# Reading a Binding Site Through Its Tryptophan

The landmark of this site was a tryptophan on a strand of the target, a broad aromatic surface among smaller nonpolar side chains. The target was a chalcone isomerase domain-containing protein from Alteromonadaceae, and the sequence shown may be only one domain of it.

Target sequence: MTSLKIILLSAVIFMSVGKSANASESQSFIDNYLQSPQVIGESRLKVLFWNVYDAKLYAPQGEFSSEGAYALSLTYLRDFEGESIASRSIDEMRDQGFSDEVKLAEWFELMKGMFPDVKEKQNITGVRSSDGTSHFYIDGEKLGSIEDKEFSAMFFGIWLNEETSQPKMRKQLLGMN

The binder was a minibinder of 70 residues, built around two helices joined by a loop.

Starting binder sequence: QHNESLSDAEEELKYLSSMFRILQDFLENNKNGKNFGEGEEGEADEEEIEAEMEMIQEKMEKLMEAMAAQ

Computed backbone of the complex, before any changes:
């Protein structure tokens, strides 16, 4: 059993002064989908010494349900191509055991067309609304929606499913220790 | 060692694969002239990224061999 080695530095994930305005605007749209949204967990993805992004999980009234509404907000700490984000997401869905390659190809094209390239300090937020639709925002601007419950389960499952490749991150996001 | 179950090994393999793919993205970004950002470390050193990928690949190969031996 590996000891939990995740550094819980919630103050460290606060944005620099130069990002305050975007962080404020990027959160206001979540109120349109979640009643009284509360951050229930935070985590930073690292590879060795290289920081990748900070993640926050929002739940209505602080109560998470995998079948309900929630929002996952990622603030990138490095640049990424939008196509790489889409391709990585598909790889992670396969790793969770999803095997319908026709569906995966359709989802790849949807994400590729929706996700822009991101720069360091930009935020992509995904919201699962209560009807199972996924809504995506970059720095508070809407990118689009995918009306597919299976997509939302597999996409947000990348971080939140028990089969995630990042089990320590999942525990931190869900407020579990 | 019997404390490392097959499920633990499968979990670690998924973790290592995920890390390997992120490092591939780092290399691709450097090759395309992206990720010159003002991140914590500045430009990523390709030799350091490649060295880590080799270490991860070795770990994954050893893990798969151990799993196959079960």

The tryptophan was the target's W50. Beside it lay the target's L45, V47, L48 and V52, all nonpolar. Around this patch the surface turned polar: acidic D91, E92 and D95 with basic R88 on one side, D79 and E81 on a loop, and a further loop running from E163 to Q166. The binder's first helix spanned most of this surface, with L23 and F26 against W50. Its second helix added I49 and E48 over the same tryptophan.

Nobody measured binding here: both the structures and the effects described are the output of a prediction model. Each trial was compared with the parent, the best design up to that point. It pays to guess each outcome from the chemistry before reading on.

## The Q166 contact and the connecting loop

The first trial combined two substitutions, Y to F at position 15 and E to D at position 38. Together they were expected to lower affinity for the target by a large margin, so the parent stayed unchanged. In the parent, Y15 on the first helix rested against the target's Q166, while E38 in the loop used its backbone to hydrogen-bond E120. The model could not place the variant confidently. Losing the tyrosine's hydroxyl may have hurt beside polar Q166, but the pair left the blame unassigned.

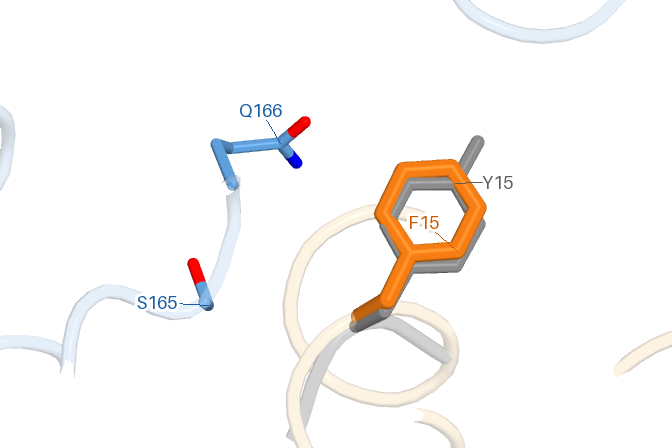
Close-up of Y15F from the first trial, laid onto the earlier design's pose, with the old side chain gray, the new one orange and the target's S165 and Q166 blue. The close-ups each come from a single predicted structure, whose polar contacts are dashed; a bond that most other predictions lack is treated as absent in the text.

The second trial brought K to M at position 34 and G to Y at position 39, both in the loop. Next to the parent, this variant was predicted to bind the target worse, and it was not carried forward. K34 had formed salt bridges with the target's E81 and D117; G39 had touched nothing steadily. No reliable arrangement emerged for the variant. Methionine cannot replace a positive charge between two acids, a likely part of the loss, though G39Y may have contributed.

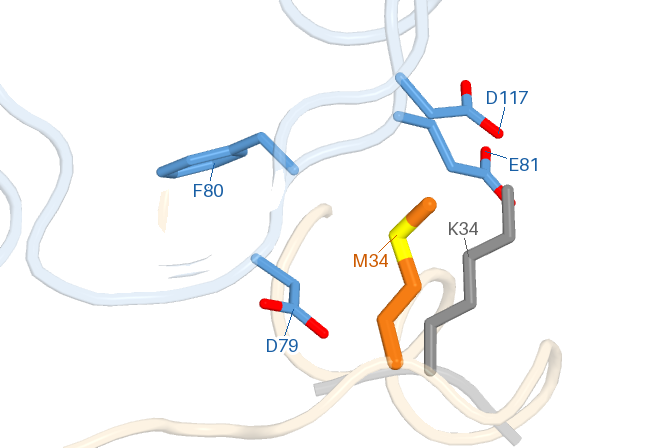
Close-up of K34M, with the target's D79, F80, E81 and D117.

## The second helix over L48 and W50

The third trial changed I to L at position 49 and E to I at position 52. There was reason to expect that the pair made binding to the target much weaker, and the parent was kept. I49 had lain against the target's W50, and E52 against L48. The predicted placement of the variant was not trustworthy. Extra greasiness near L48 might have looked attractive, so the contacts did not explain the result, nor did the trial say which substitution mattered.

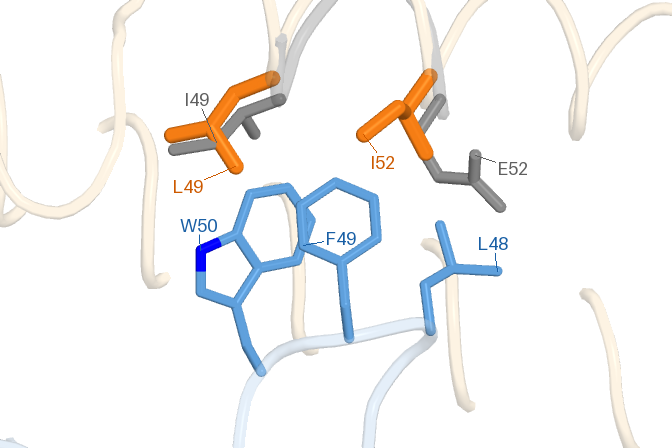
Close-up of I49L and E52I, with the target's L48, F49 and W50.

## The first helix and its approach to the loop

The fourth trial was a single substitution, K to E at position 14. Its predicted outcome was a large loss of binding to the target, and the parent stood. K14 had sat against the target's D95 and S165, its side chain hydrogen-bonding the backbone of E163. With glutamate there, the model offered no dependable pose. The probable reason was charge: a negative side chain had been put beside acidic D95.

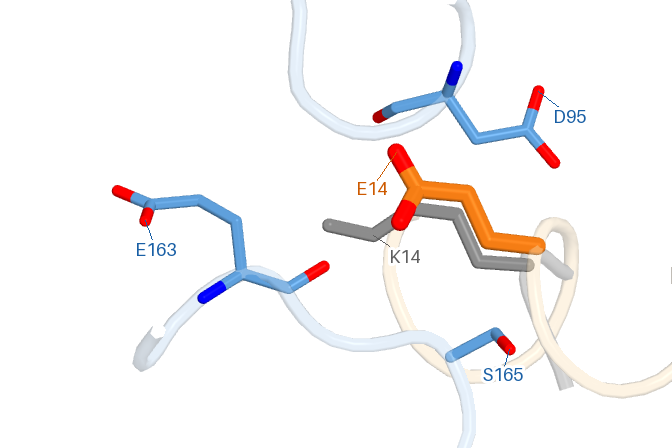
Close-up of K14E, laid onto the earlier design's pose, with the target's D95, E163 and S165.

The fifth trial joined E to Y at position 11 with N to Y at position 35. With both in place, the binder appeared in the predictions to underperform the parent, which was retained. E11, on the first helix, had no steady contact with the target; N35, in the loop, had hydrogen-bonded D79 through its backbone. The variant's position was left uncertain. Tyrosine's bulk may have disturbed the loop near D79, but position 11 could not be excluded.

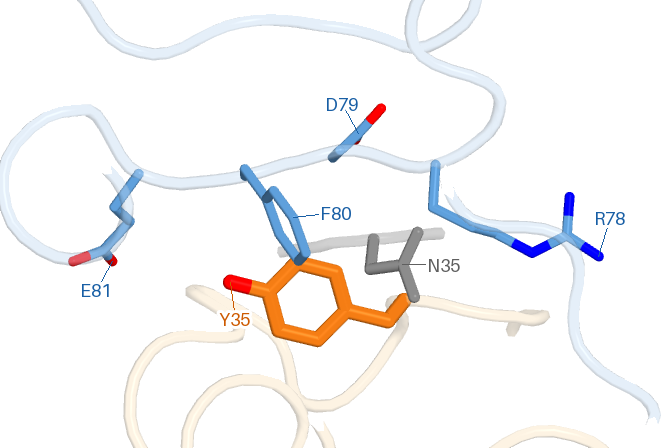
Close-up of N35Y, with the target's R78, D79, F80 and E81.

The sixth trial placed Y for M at position 19. This substitution was expected to lower affinity for the target sharply, so M19 remained in the parent. On the first helix, M19 had covered the target's V47. The model found no convincing pose for the tyrosine version. A rigid aromatic ring was probably too large for the space methionine had filled.

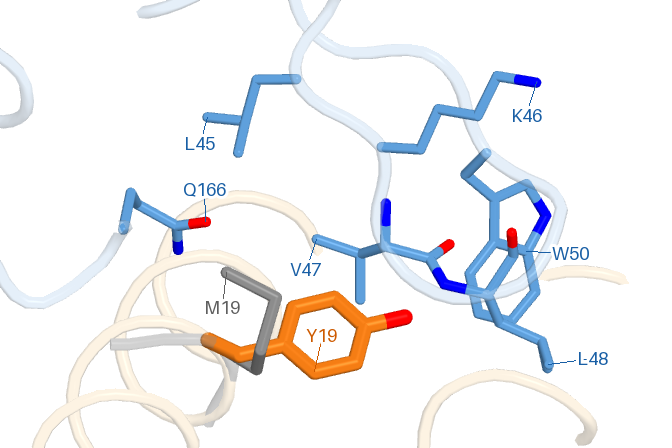
Close-up of M19Y, laid onto the earlier design's pose, with the target's L45, K46, V47, L48, W50 and Q166.

The seventh trial replaced two charged residues of the first helix: R to F at position 21 and D to V at position 25. Next to the parent, the variant was predicted to bind the target far worse, and neither change was kept. R21 had made salt bridges to the target's D91 and D95, despite lying close to like-charged R88. D25 had bridged to R88 and touched F80. The new pose was not credible. Nonpolar side chains could not replace these charge pairs, a plausible cause, though the two losses were not separated.

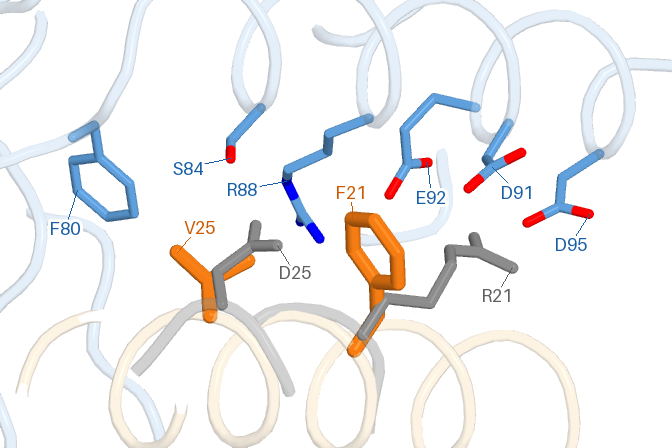
Close-up of R21F and D25V, with the target's F80, S84, R88, D91, E92 and D95.

## The loop and the E81 edge

The eighth trial returned to the loop with K to E at position 34. There was reason to expect that it made binding to the target much weaker, and the parent held its place. The lysine's salt bridges to the target's E81 and D117 were at stake, and the variant gave no secure pose. Reversing the charge beside two acids likely produced repulsion.

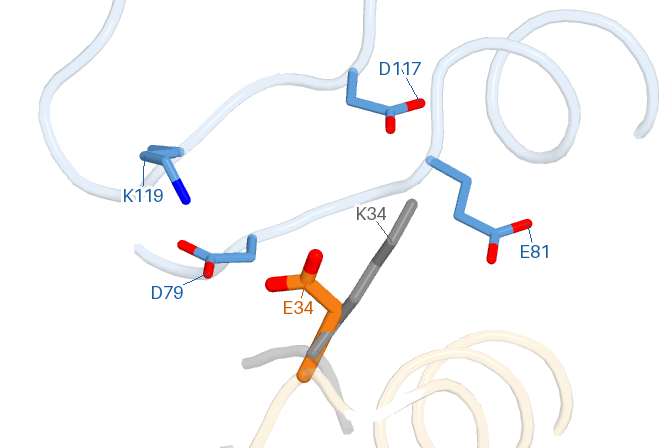
Close-up of K34E, laid onto the earlier design's pose, with the target's D79, E81, D117 and K119.

The ninth trial paired E to D at position 11 with N to S at position 35. The predicted outcome was no real change in binding to the target, and the parent was left as it was. D11 touched nothing steadily, just like E11. S35 kept only a marginal contact with the target's D79, replacing N35's backbone hydrogen bond. The neighboring F36 gained a backbone hydrogen bond to D79, which may have compensated. E40 and E41 of the binder also picked up contacts, with the target's R44 and N51.

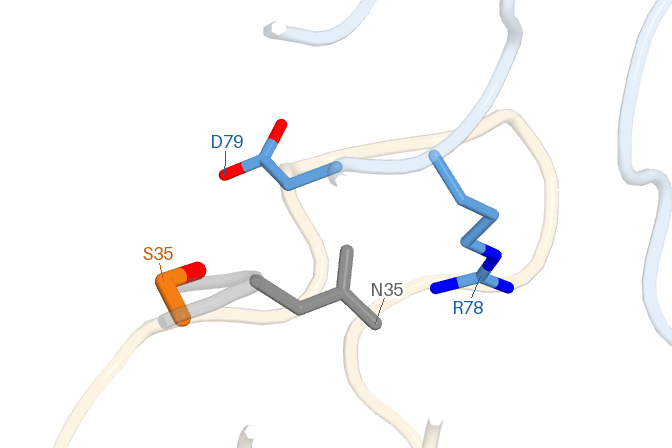
Close-up of N35S, with the target's R78 and D79.

The tenth trial put H in place of E at position 28, towards the end of the first helix. With this substitution, the binder appeared in the predictions to outbind the parent, and H28 was carried forward. E28 had made no steady contact, whereas H28 hydrogen-bonded the target's E81 and lay against it. Removing a negative charge near that acid probably helped. F26 also reached V52, while R21 lost its packing against R88.

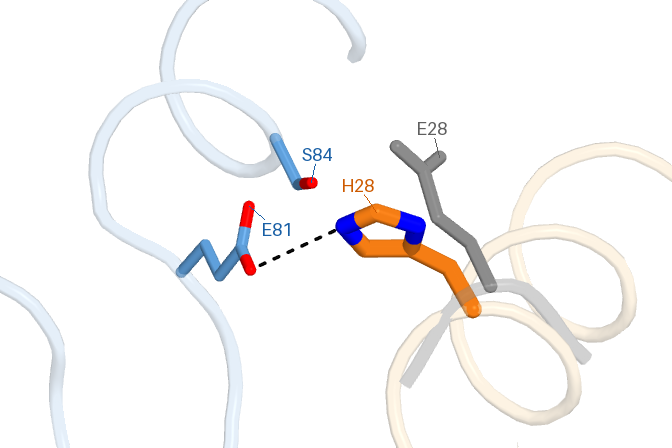
Close-up of E28H, with the target's E81 and S84.

The eleventh trial, now on the H28 parent, changed G to L at position 42, at the start of the second helix. It was expected to lower affinity for the target greatly, so glycine was kept. Neither residue met the target, and the only change listed was a new contact between K34 and the target's E81. The contacts therefore did not explain the loss.

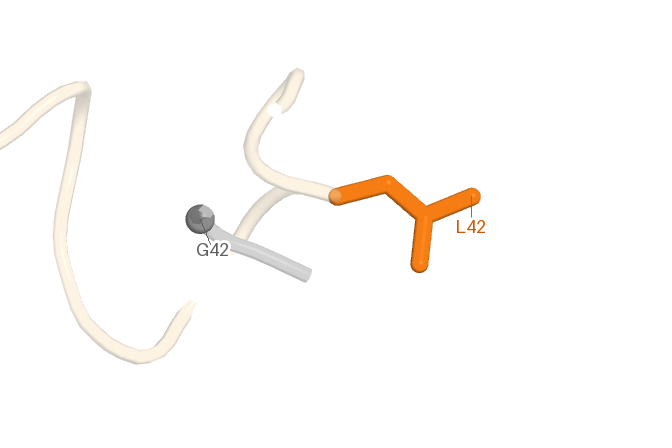
Close-up of G42L, with the old binder laid onto the new pose and no target residue close enough to be drawn.

## Back along the first helix

The twelfth trial tested N for Y at position 15. Next to the parent, the variant was predicted to bind the target far worse, and Y15 stayed. N15 exchanged the tyrosine's packing on the target's Q166 for hydrogen bonds to Q166 and the backbone of S165. Elsewhere, R21 lost a salt bridge with E92, K34 lost one with D117, and F26 left V52. The new hydrogen bonds evidently did not make up for the tyrosine's larger surface.

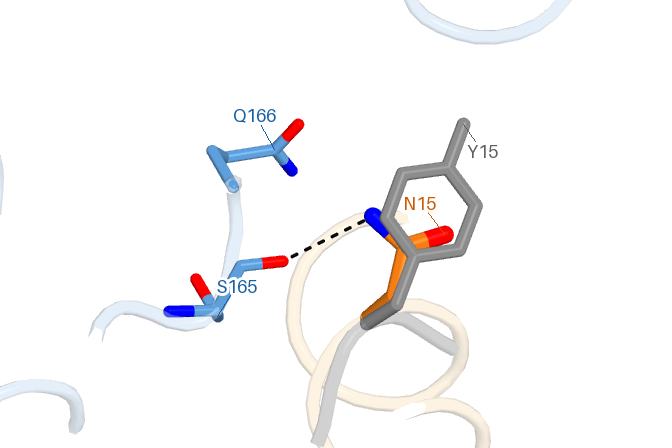
Close-up of Y15N, with the target's S165 and Q166.

The thirteenth trial swapped F for M at position 26. There was reason to expect that this made binding to the target stronger, and M26 joined H28 in the parent. F26 had touched the target's W50, V52, R78 and F80; M26 kept all but V52. H28 and K34 also lost contacts. A shorter contact list did not explain a gain, though methionine's flexibility may have suited the spot.

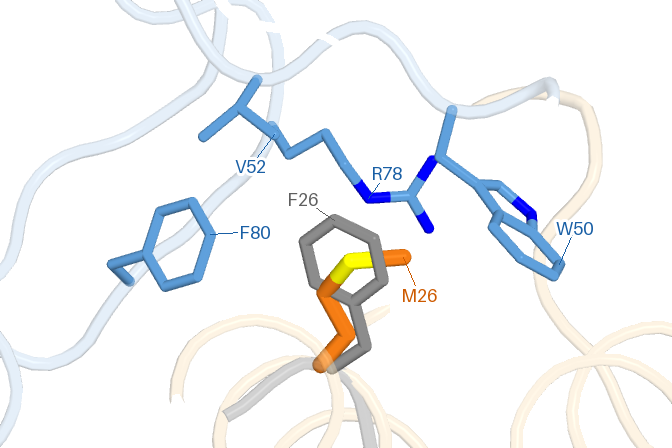
Close-up of F26M, with the target's W50, V52, R78 and F80.

The fourteenth trial replaced E with S at position 38, in the loop. The predicted outcome was no real change in binding to the target, and E38 was retained. In this parent, E38 no longer had a steady contact, and S38 made none either, which fits the neutral result. H28 regained its packing against the target's E81.

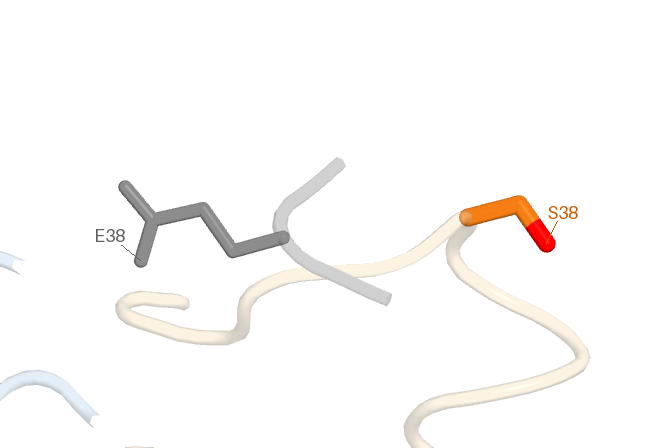
Close-up of E38S, with the old binder laid onto the new pose and no target residue close enough to be drawn.

The fifteenth trial made the substitution K to R at position 14. With it in place, the binder appeared in the predictions to match the parent, and lysine was kept for the time being. R14 preserved the contacts with the target's D95 and S165 and the hydrogen bond to the backbone of E163, adding packing on E163. Both side chains carry a positive charge, which probably explains the similarity.

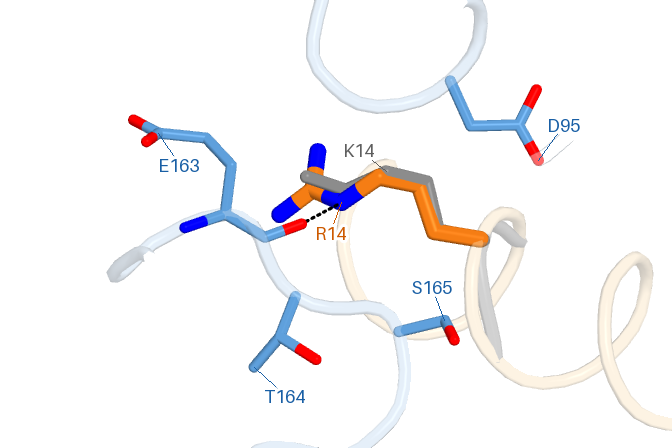
Close-up of K14R, with the target's D95, E163, T164 and S165.

The sixteenth trial combined K to R at position 14 with M to N at position 19. Together they were expected to raise affinity for the target, and both were carried forward. R14 made the same contacts as in the previous trial. N19 still packed on the target's V47 and added a hydrogen bond to Q166. Since K14R alone had changed nothing appreciable, the improvement probably depended on N19, although M19N was never tested without R14.

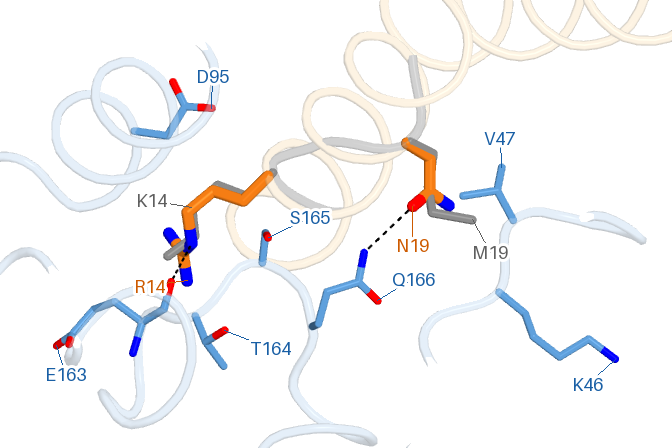
Close-up of K14R and M19N, with the target's K46, V47, D95, E163, T164, S165 and Q166.

The design from this last trial was the overall best. It carried R14, N19, M26 and H28, and was predicted to bind far better than the starting design.

Final binder sequence: QHNESLSDAEEELRYLSSNFRILQDMLHNNKNGKNFGEGEEGEADEEEIEAEMEMIQEKMEKLMEAMAAQ

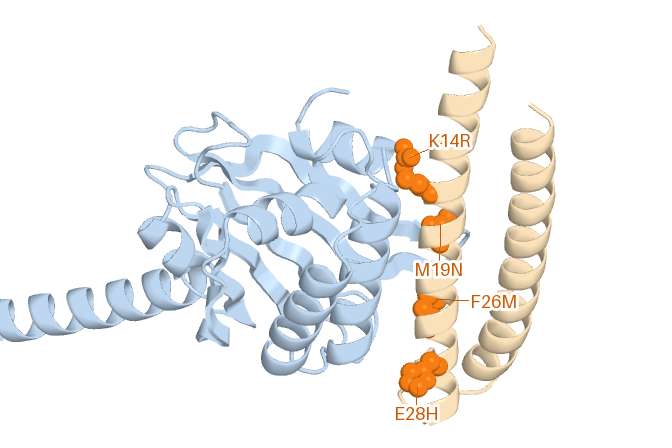
The whole final complex, with the target pale blue, the binder pale orange, and the side chains that differ from the start shown as orange spheres.

## What this target wants from a binder

The predictions favored a first helix that matched the target's changing surface. Position 14 wanted a positive charge near D95 and E163: lysine and arginine performed alike, while glutamate failed badly. Position 15 favored tyrosine against Q166; asparagine was a poor substitute, and phenylalanine remained unresolved because it was tried only alongside E38D. Position 19 wanted a side chain that could cover V47 without tyrosine's bulk, and asparagine did well alongside R14.

R21 and D25 were best left as a charged pair facing D91, D95 and R88, though they were tested only together. Near W50, L23 and I22 supplied nonpolar cover, and methionine was preferred to phenylalanine at position 26. Histidine was favored over glutamate at position 28, beside E81.

In the loop, an acid at position 34 was to be avoided. Lysine was the safer choice, even though its salt bridges were absent from the final interface. Position 38 tolerated serine, and glycine was preferred to leucine at position 42. On the second helix, I49 and E52 were better left alone as a pair, with their separate roles still unknown. Overall, the predictions favored opposite charges at the acidic edges, compact or flexible cover over the nonpolar strands, and caution with added bulk.